The target is a transcriptional regulator from Cyanophyceae, possibly a single domain of it.

Target sequence: MTLTFNSDIYSQLLSQHQPRIIKTEEKNEKFLETVEELLSRSNLTPEEDALLELLVKLIEDFEDKHYQLNSSTPFARLMEARSLEQADLVEILGYSDEIVTKT

Starting nanobody binder, numbered sequentially: EVQLVESGGGVVQPGGSLRLSCAASGSISRNNAPAWYRQAPGKQRELVALITGGLTIISADSVKGRFTISRVNAKDTVYLQMNSLRPEDTALYYCYMRRFSAYGSEAYWGQGTLVTVSS

Folding the sequences together gives this model.
Amino acid sequence: MTLTFNSDIYSQLLSQHQPRIIKTEEKNEKFLETVEELLSRSNLTPEEDALLELLVKLIEDFEDKHYQLNSSTPFARLMEARSLEQADLVEILGYSDEIVTKT
Amino acid sequence: EVQLVESGGGVVQPGGSLRLSCAASGSISRNNAPAWYRQAPGKQRELVALITGGLTIISADSVKGRFTISRVNAKDTVYLQMNSLRPEDTALYYCYMRRFSAYGSEAYWGQGTLVTVSS
Repeated sequence: MTLTFNSDIYSQLLSQHQPRIIKTEEKNEKFLETVEELLSRSNLTPEEDALLELLVKLIEDFEDKHYQLNSSTPFARLMEARSLEQADLVEILGYSDEIVTKT
Repeated sequence: EVQLVESGGGVVQPGGSLRLSCAASGSISRNNAPAWYRQAPGKQRELVALITGGLTIISADSVKGRFTISRVNAKDTVYLQMNSLRPEDTALYYCYMRRFSAYGSEAYWGQGTLVTVSS
């Protein structure tokens, strides 16, 4: 009995799902359906987690290319994605009055 | 062992805004994939928004530009900012987190918080 990553099982998942660079909205929707099905499972194996991670990366790549996000610093993206309030920001960053702008 | 508690639901007029919160209790890995789902009456539960480990947001087409998922890792808290609300956004909203380890992963669901957008 082992709980380590099994390359034969992972190979079967890759053959079944055939993950590839996404170039169309149709493929993006298909892979998103697979991600949603994986996320719906209470438990995933390490091999299924690896497939999930790969599919998410492929979807990220497509959406970044096709929705043309503004260039921004990692800090600015983190703040926007977190919807931080001023009080939360002060608590996390440990200061009270600094303007939170970085490049 | 892990419990997710949503808050922030309510009744709002079309065009309004709400902010949902989800707090995790119990032990959960900071290496997780938090998300929000919703289920309207008579419909299947659908993914609304997900934050990836790379901080990229994946959102349903129906909510892009209106809903923003965010997280505060130090508090194990996840938010959903909902702007420009429409009657079709009326649903029970569920917090979701997946705890990852070397042995696989396990999903956790909240009980849901109701959002009603009256026309």

All structures and binding effects here are inferred by computation rather than observed.

## Step 1: Ala33 and Gly54

In what direction, if any, would changing the binder's Ala33 to Leu and Gly54 to Asp move binding?

Prediction: Upward, and this becomes the running best. In CDR1, Leu33 brushes the target's Leu39 and Leu52, where Ala made no steady contact. In CDR2, Gly54 only grazed target Glu60, whereas Asp forms a salt bridge with target Lys57. Either gain may outweigh the contacts that binder Thr52 loses as the pose shifts.

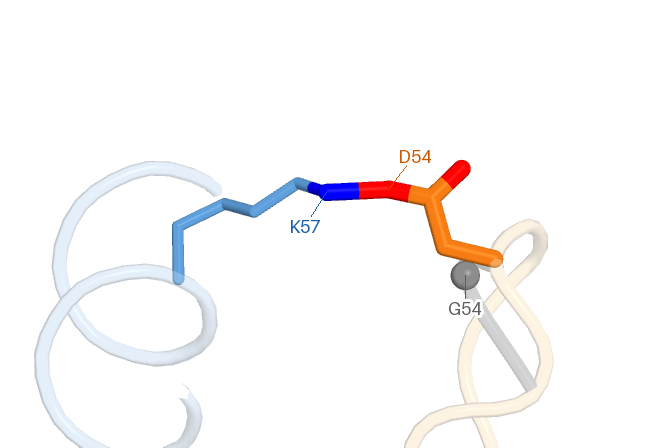
Gly54 to Asp beside target Lys57, with old side chains gray, new ones orange and target residues blue. Each close-up shows one of several predicted models, with close polar atoms joined by dashes; the text follows the consensus of the predictions, so the two can differ.

## Step 2: Arg98 and Gly104

Is changing Arg98 to His and Gly104 to Val, both in CDR3, deleterious to binding?

Prediction: Yes, severely; no reliable pose emerges. Arg98 hydrogen-bonds to the backbone of target Leu39 and Arg41 and rests against target Leu44, a reach His probably lacks. Gly104 skims the target's Leu44 to Pro46 loop and Asp49, where Val may not fit.

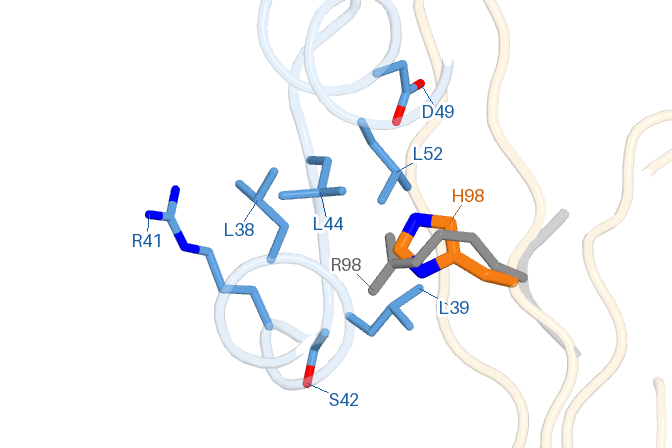
Arg98 to His, overlaid near target Leu39, Arg41 and Leu44.

## Step 3: Tyr96 and Tyr103

Rate Tyr96 to Phe with Tyr103 to Met, both in CDR3: helps, hurts, or neutral?

Prediction: Hurts. Phe96 still lies against target Leu39 but lacks the hydroxyl that bonded to its backbone. Met103 gives up packing on target Leu3 for glancing contacts. The pose shifts, breaking binder Asp54's salt bridge while restoring Thr52's contacts.

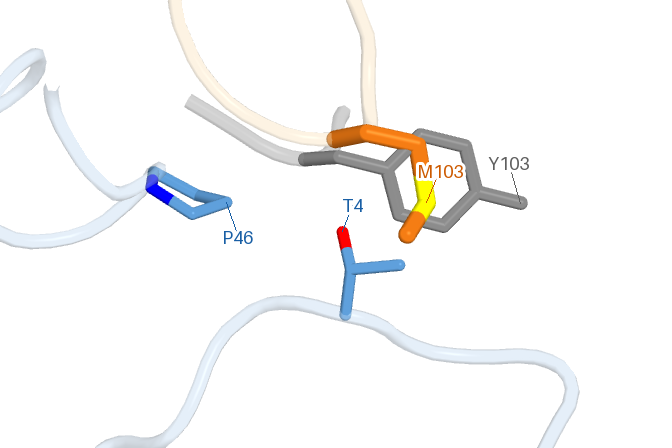
Tyr103 to Met, overlaid near target Thr4 and Pro46.

## Step 4: Leu33 and Phe100

Which way, if any, would Leu33 to Tyr with Phe100 to Leu move binding?

Prediction: Sharply downward, with no dependable pose. In CDR3, Phe100 covers the target's Asp49, Leu52 and Glu53, a helical surface that Leu may fill poorly. Tyr33 could also be too bulky beside target Leu39.

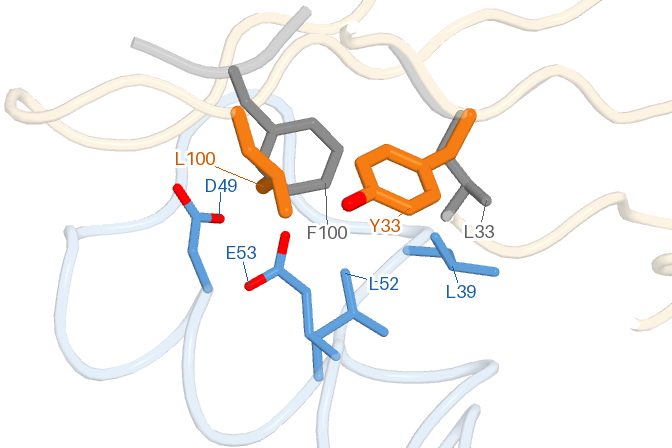
Phe100 to Leu and Leu33 to Tyr, overlaid near target Leu39, Asp49, Leu52 and Glu53.

## Step 5: Leu50, Asp54 and Ile58

Are Leu50 to Ile, Asp54 to Glu and Ile58 to Leu, all in CDR2, deleterious together?

Prediction: Yes. The binder adopts a different pose. Ile50 packs against target Val35, Glu36 and Leu39, where Leu made only light contacts. Position 58 leaves target Val56 and Ile59 for Leu32 and Glu36. Glu54 trades the salt bridge for a backbone hydrogen bond with target Glu63. Even conservative swaps can rearrange an interface.

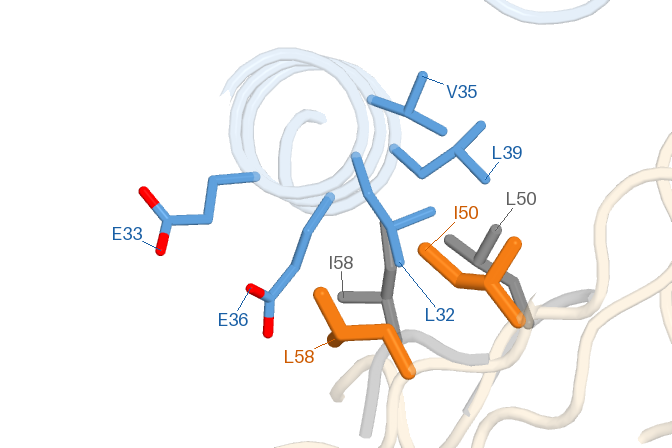
Ile58 to Leu and Leu50 to Ile, overlaid near target Leu32, Val35, Glu36 and Leu39.

## Step 6: Arg98, Phe100 and Gly104

Rate Arg98 to Leu, Phe100 to Arg and Gly104 to Asp: helps, hurts, or neutral?

Prediction: Hurts badly, leaving the pose unresolved. Leu98's side chain cannot donate hydrogen bonds, and Asp104 would bring negative charge near target Asp49. Arg100 might suit the acidic surroundings, but it does not rescue the combination.

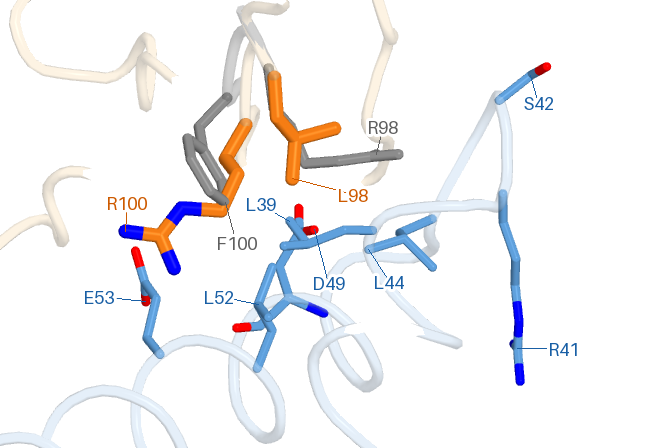
Arg98 to Leu and Phe100 to Arg, overlaid near target Leu39, Arg41, Asp49 and Glu53.

## Step 7: Thr52, Tyr103 and Gly104

In what direction, if any, would Thr52 to Asp, Tyr103 to Ser and Gly104 to Asn move binding?

Prediction: Steeply downward; no placement is trustworthy. Arg98 is intact, so other changes suffice for a large loss. Asp52 would put charge beside the target's hydrophobic Val56, Ser103 removes the ring that meets target Leu3, and Asn104 may crowd the target's loop.

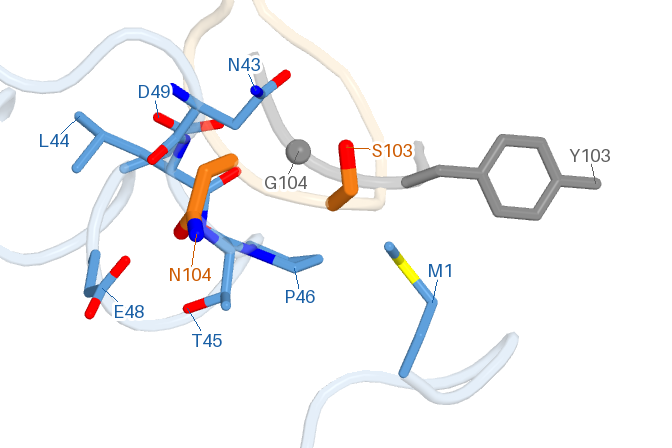
Tyr103 to Ser and Gly104 to Asn, overlaid near target Leu44, Pro46 and Asp49.

## Step 8: Arg98 and Gly104

Is Arg98 to Ser with Gly104 to Ala deleterious?

Prediction: Yes, strongly, with no convincing pose. Ser is probably too short for Arg's backbone bonds. Ala adds only a methyl group, but that could strain a turn that relies on glycine's flexibility.

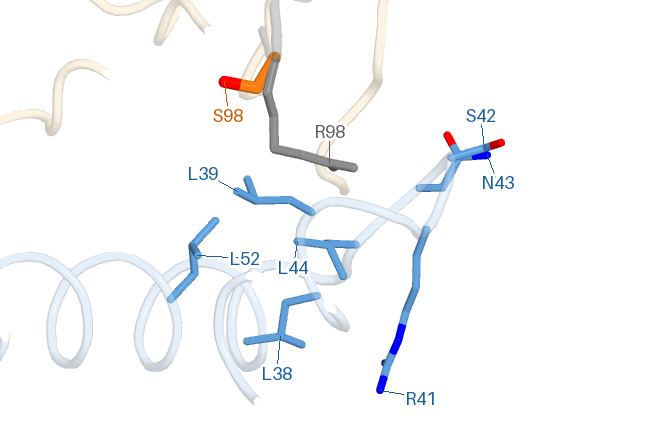
Arg98 to Ser, overlaid near target Leu39, Arg41 and Leu44.

## Step 9: Arg30, Pro34 and Leu55

Rate Arg30 to Asp, Pro34 to Leu and Leu55 to Gly: helps, hurts, or neutral?

Prediction: Helps, and all three join the running best. Positions 30 and 34 in CDR1 make no steady target contact before or after, and Gly55 in CDR2 newly grazes target Glu60. The benefit may be indirect. As the pose shifts, binder Leu33 settles against target Leu39, while binder Thr56 packs against target Val56 and moves its hydrogen bond from target Glu60 to Lys57.

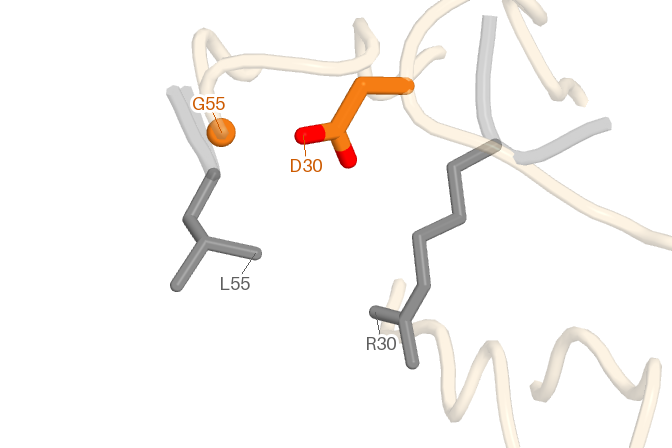
Leu55 to Gly and Arg30 to Asp, with no target residue near enough to draw.

## Step 10: Thr56, Ala102 and Tyr103

Which way, if any, would Thr56 to Ser, Ala102 to Gly and Tyr103 to Gly move binding?

Prediction: It stays about level, and the running best stands. In a shifted pose, Ser56 loses Thr's packing but hydrogen-bonds to target Lys57 and Glu60. Both CDR3 glycines lightly touch target Leu3 and Pro46. Tyr103's ring thus appears dispensable, at least in this combination.

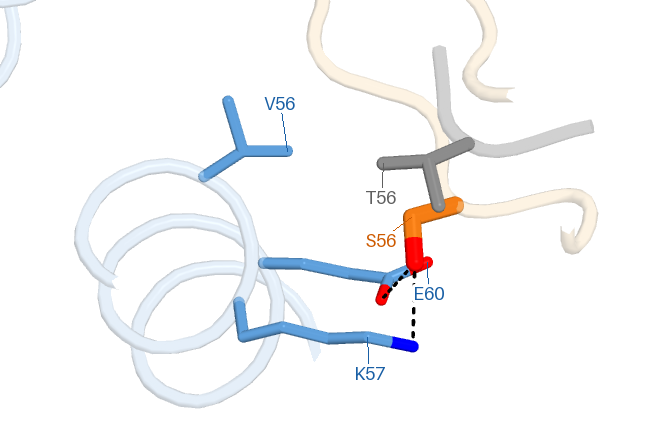
Thr56 to Ser beside target Val56, Lys57 and Glu60.

## Step 11: Ser59, Arg98 and Phe100

Are Ser59 to Lys, Arg98 to Ser and Phe100 to Ser deleterious together?

Prediction: Yes, heavily; the pose becomes uncertain. Lys59 in CDR2 could in principle pair with target Glu63, which Ser grazes. The new serines, however, remove the side chains that grip the target around Leu39 and Leu52.

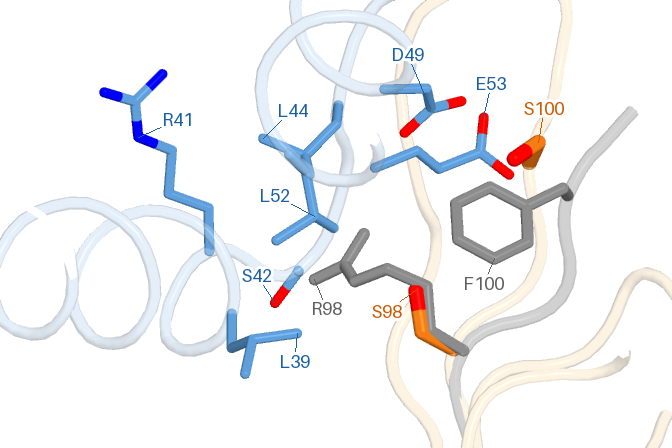
Arg98 to Ser and Phe100 to Ser, overlaid near target Leu39, Arg41, Asp49 and Leu52.

## Step 12: Leu33, Ile58 and Arg98

Rate Leu33 to Val, Ile58 to Thr and Arg98 to Trp: helps, hurts, or neutral?

Prediction: Hurts greatly, with no credible pose. Val33 may fall short of target Leu39, and Thr58 brings a polar group to the target's hydrophobic Val56 and Ile59. Trp98 offers bulk but probably cannot reproduce Arg's hydrogen bonds.

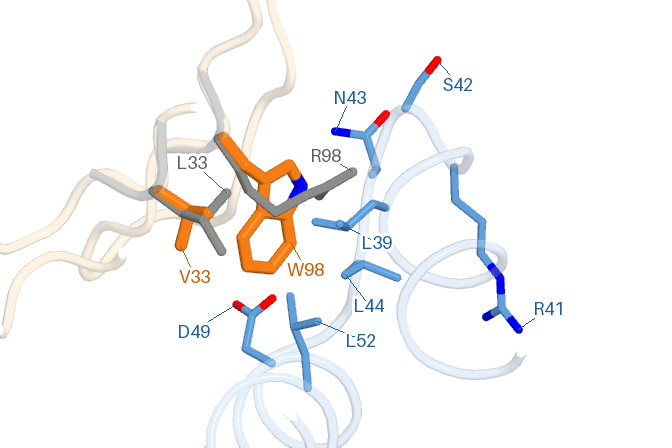
Arg98 to Trp and Leu33 to Val, overlaid near target Leu39, Arg41 and Leu44.

## Step 13: Tyr96, Phe100 and Tyr103

In what direction, if any, would Tyr96 to Thr, Phe100 to Trp and Tyr103 to Met move binding?

Prediction: Downward. Thr96 loses steady contact, and Met103 leaves target Leu3. Trp100 hydrogen-bonds to target Asp49 but no longer packs against Leu52 or Glu53. The pose shifts, and new contacts from binder Tyr37 and Leu47 to target Glu36 and Leu39 apparently do not compensate.

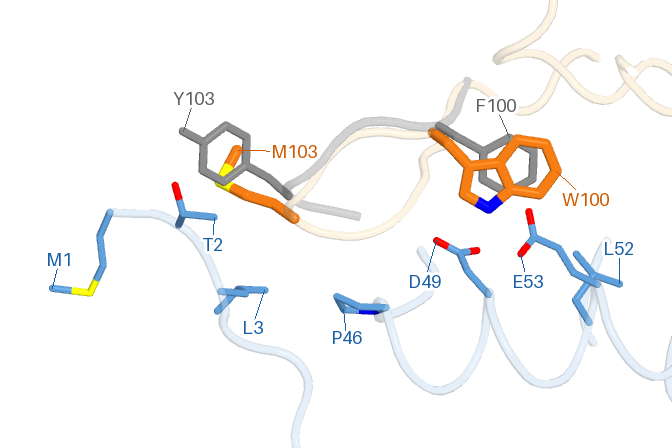
Phe100 to Trp and Tyr103 to Met, overlaid near target Leu3, Pro46, Asp49 and Leu52.

## Step 14: Thr56 and Arg98

Is Thr56 to Pro with Arg98 to Lys deleterious?

Prediction: Yes, severely, and no firm pose is found. Pro56 removes the hydroxyl available to target Lys57 and may distort CDR2. Lys98 keeps the charge but lacks Arg's forked hydrogen-bonding tip.

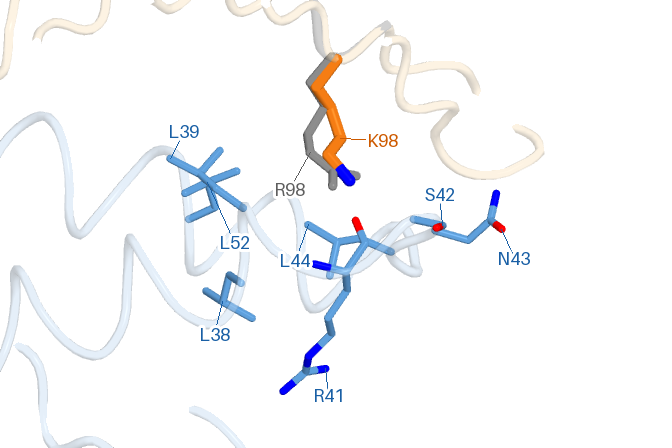
Arg98 to Lys, overlaid near target Leu39, Arg41 and Leu44.

## Step 15: Thr52 and Arg98

Rate Thr52 to Val with Arg98 to Lys: helps, hurts, or neutral?

Prediction: Hurts badly, again without a reliable pose. Thr52 only brushes target Val56, and Val has a similar shape. Lys98 is therefore the likelier cause, suggesting that positive charge alone is insufficient there.

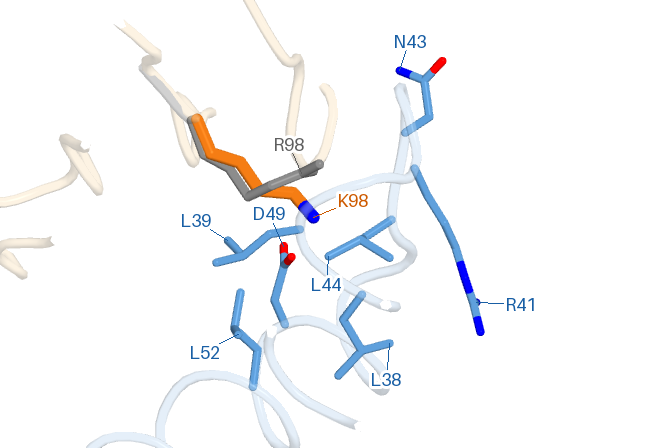
Arg98 to Lys, overlaid near target Leu39, Arg41 and Asp49.

## Step 16: Arg98 and Gly104

Which way, if any, would Arg98 to Ile with Gly104 to Pro move binding?

Prediction: Far downward, with the pose undetermined. Ile98 cannot replace Arg's hydrogen bonds. Pro104 would stiffen the backbone just before binder Ser105, which bonds to target Leu44 and Asp49.

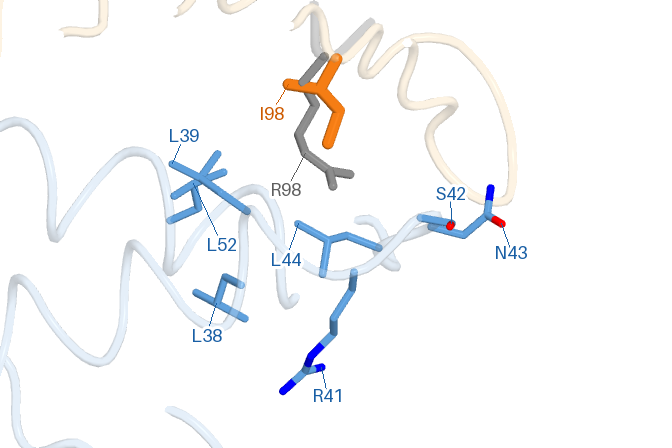
Arg98 to Ile, overlaid near target Leu39, Arg41 and Leu44.

## What the predictions favor

The overall best comes from step 9 and carries Arg30 to Asp, Ala33 to Leu, Pro34 to Leu, Gly54 to Asp and Leu55 to Gly. It is predicted to bind far better than the start, with a confidently modelled interface.

Final sequence: EVQLVESGGGVVQPGGSLRLSCAASGSISDNNLLAWYRQAPGKQRELVALITGDGTIISADSVKGRFTISRVNAKDTVYLQMNSLRPEDTALYYCYMRRFSAYGSEAYWGQGTLVTVSS

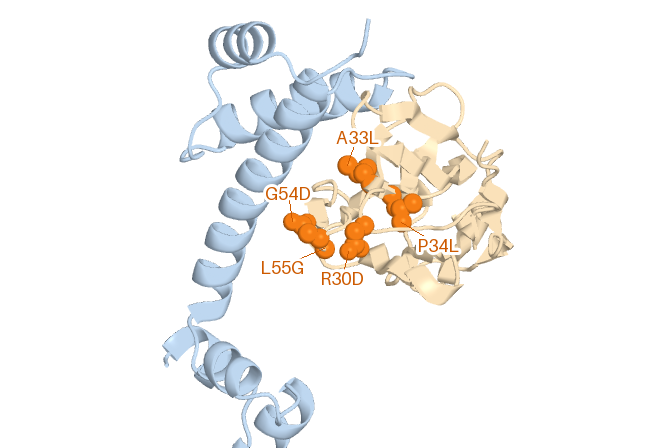
The final complex, with the target pale blue, the binder pale orange and changed side chains as orange spheres.

The predictions favor a CDR3 that grips the target's backbone around Leu39 to Leu44, using the side chains of Tyr96 and Arg98 and the backbone of Ser105 and Ala107. They also favor Phe100's ring against the target's Asp49 to Glu53 stretch and a compact Gly104, while position 103 seems more forgiving.

Elsewhere, the favored binder places hydrophobic Leu33 against target Leu39 and Ile58 against target Val56 and Ile59. Acidic Asp54 and a small hydroxyl side chain at 56 meet target Lys57, and framework Lys64 pairs with target Glu63.

Above all, the predictions argue against replacing Arg98 or Gly104, or removing the aromatic ring at 100. Every such variant loses a reliable pose, although each carries other changes, so individual contributions remain inferences.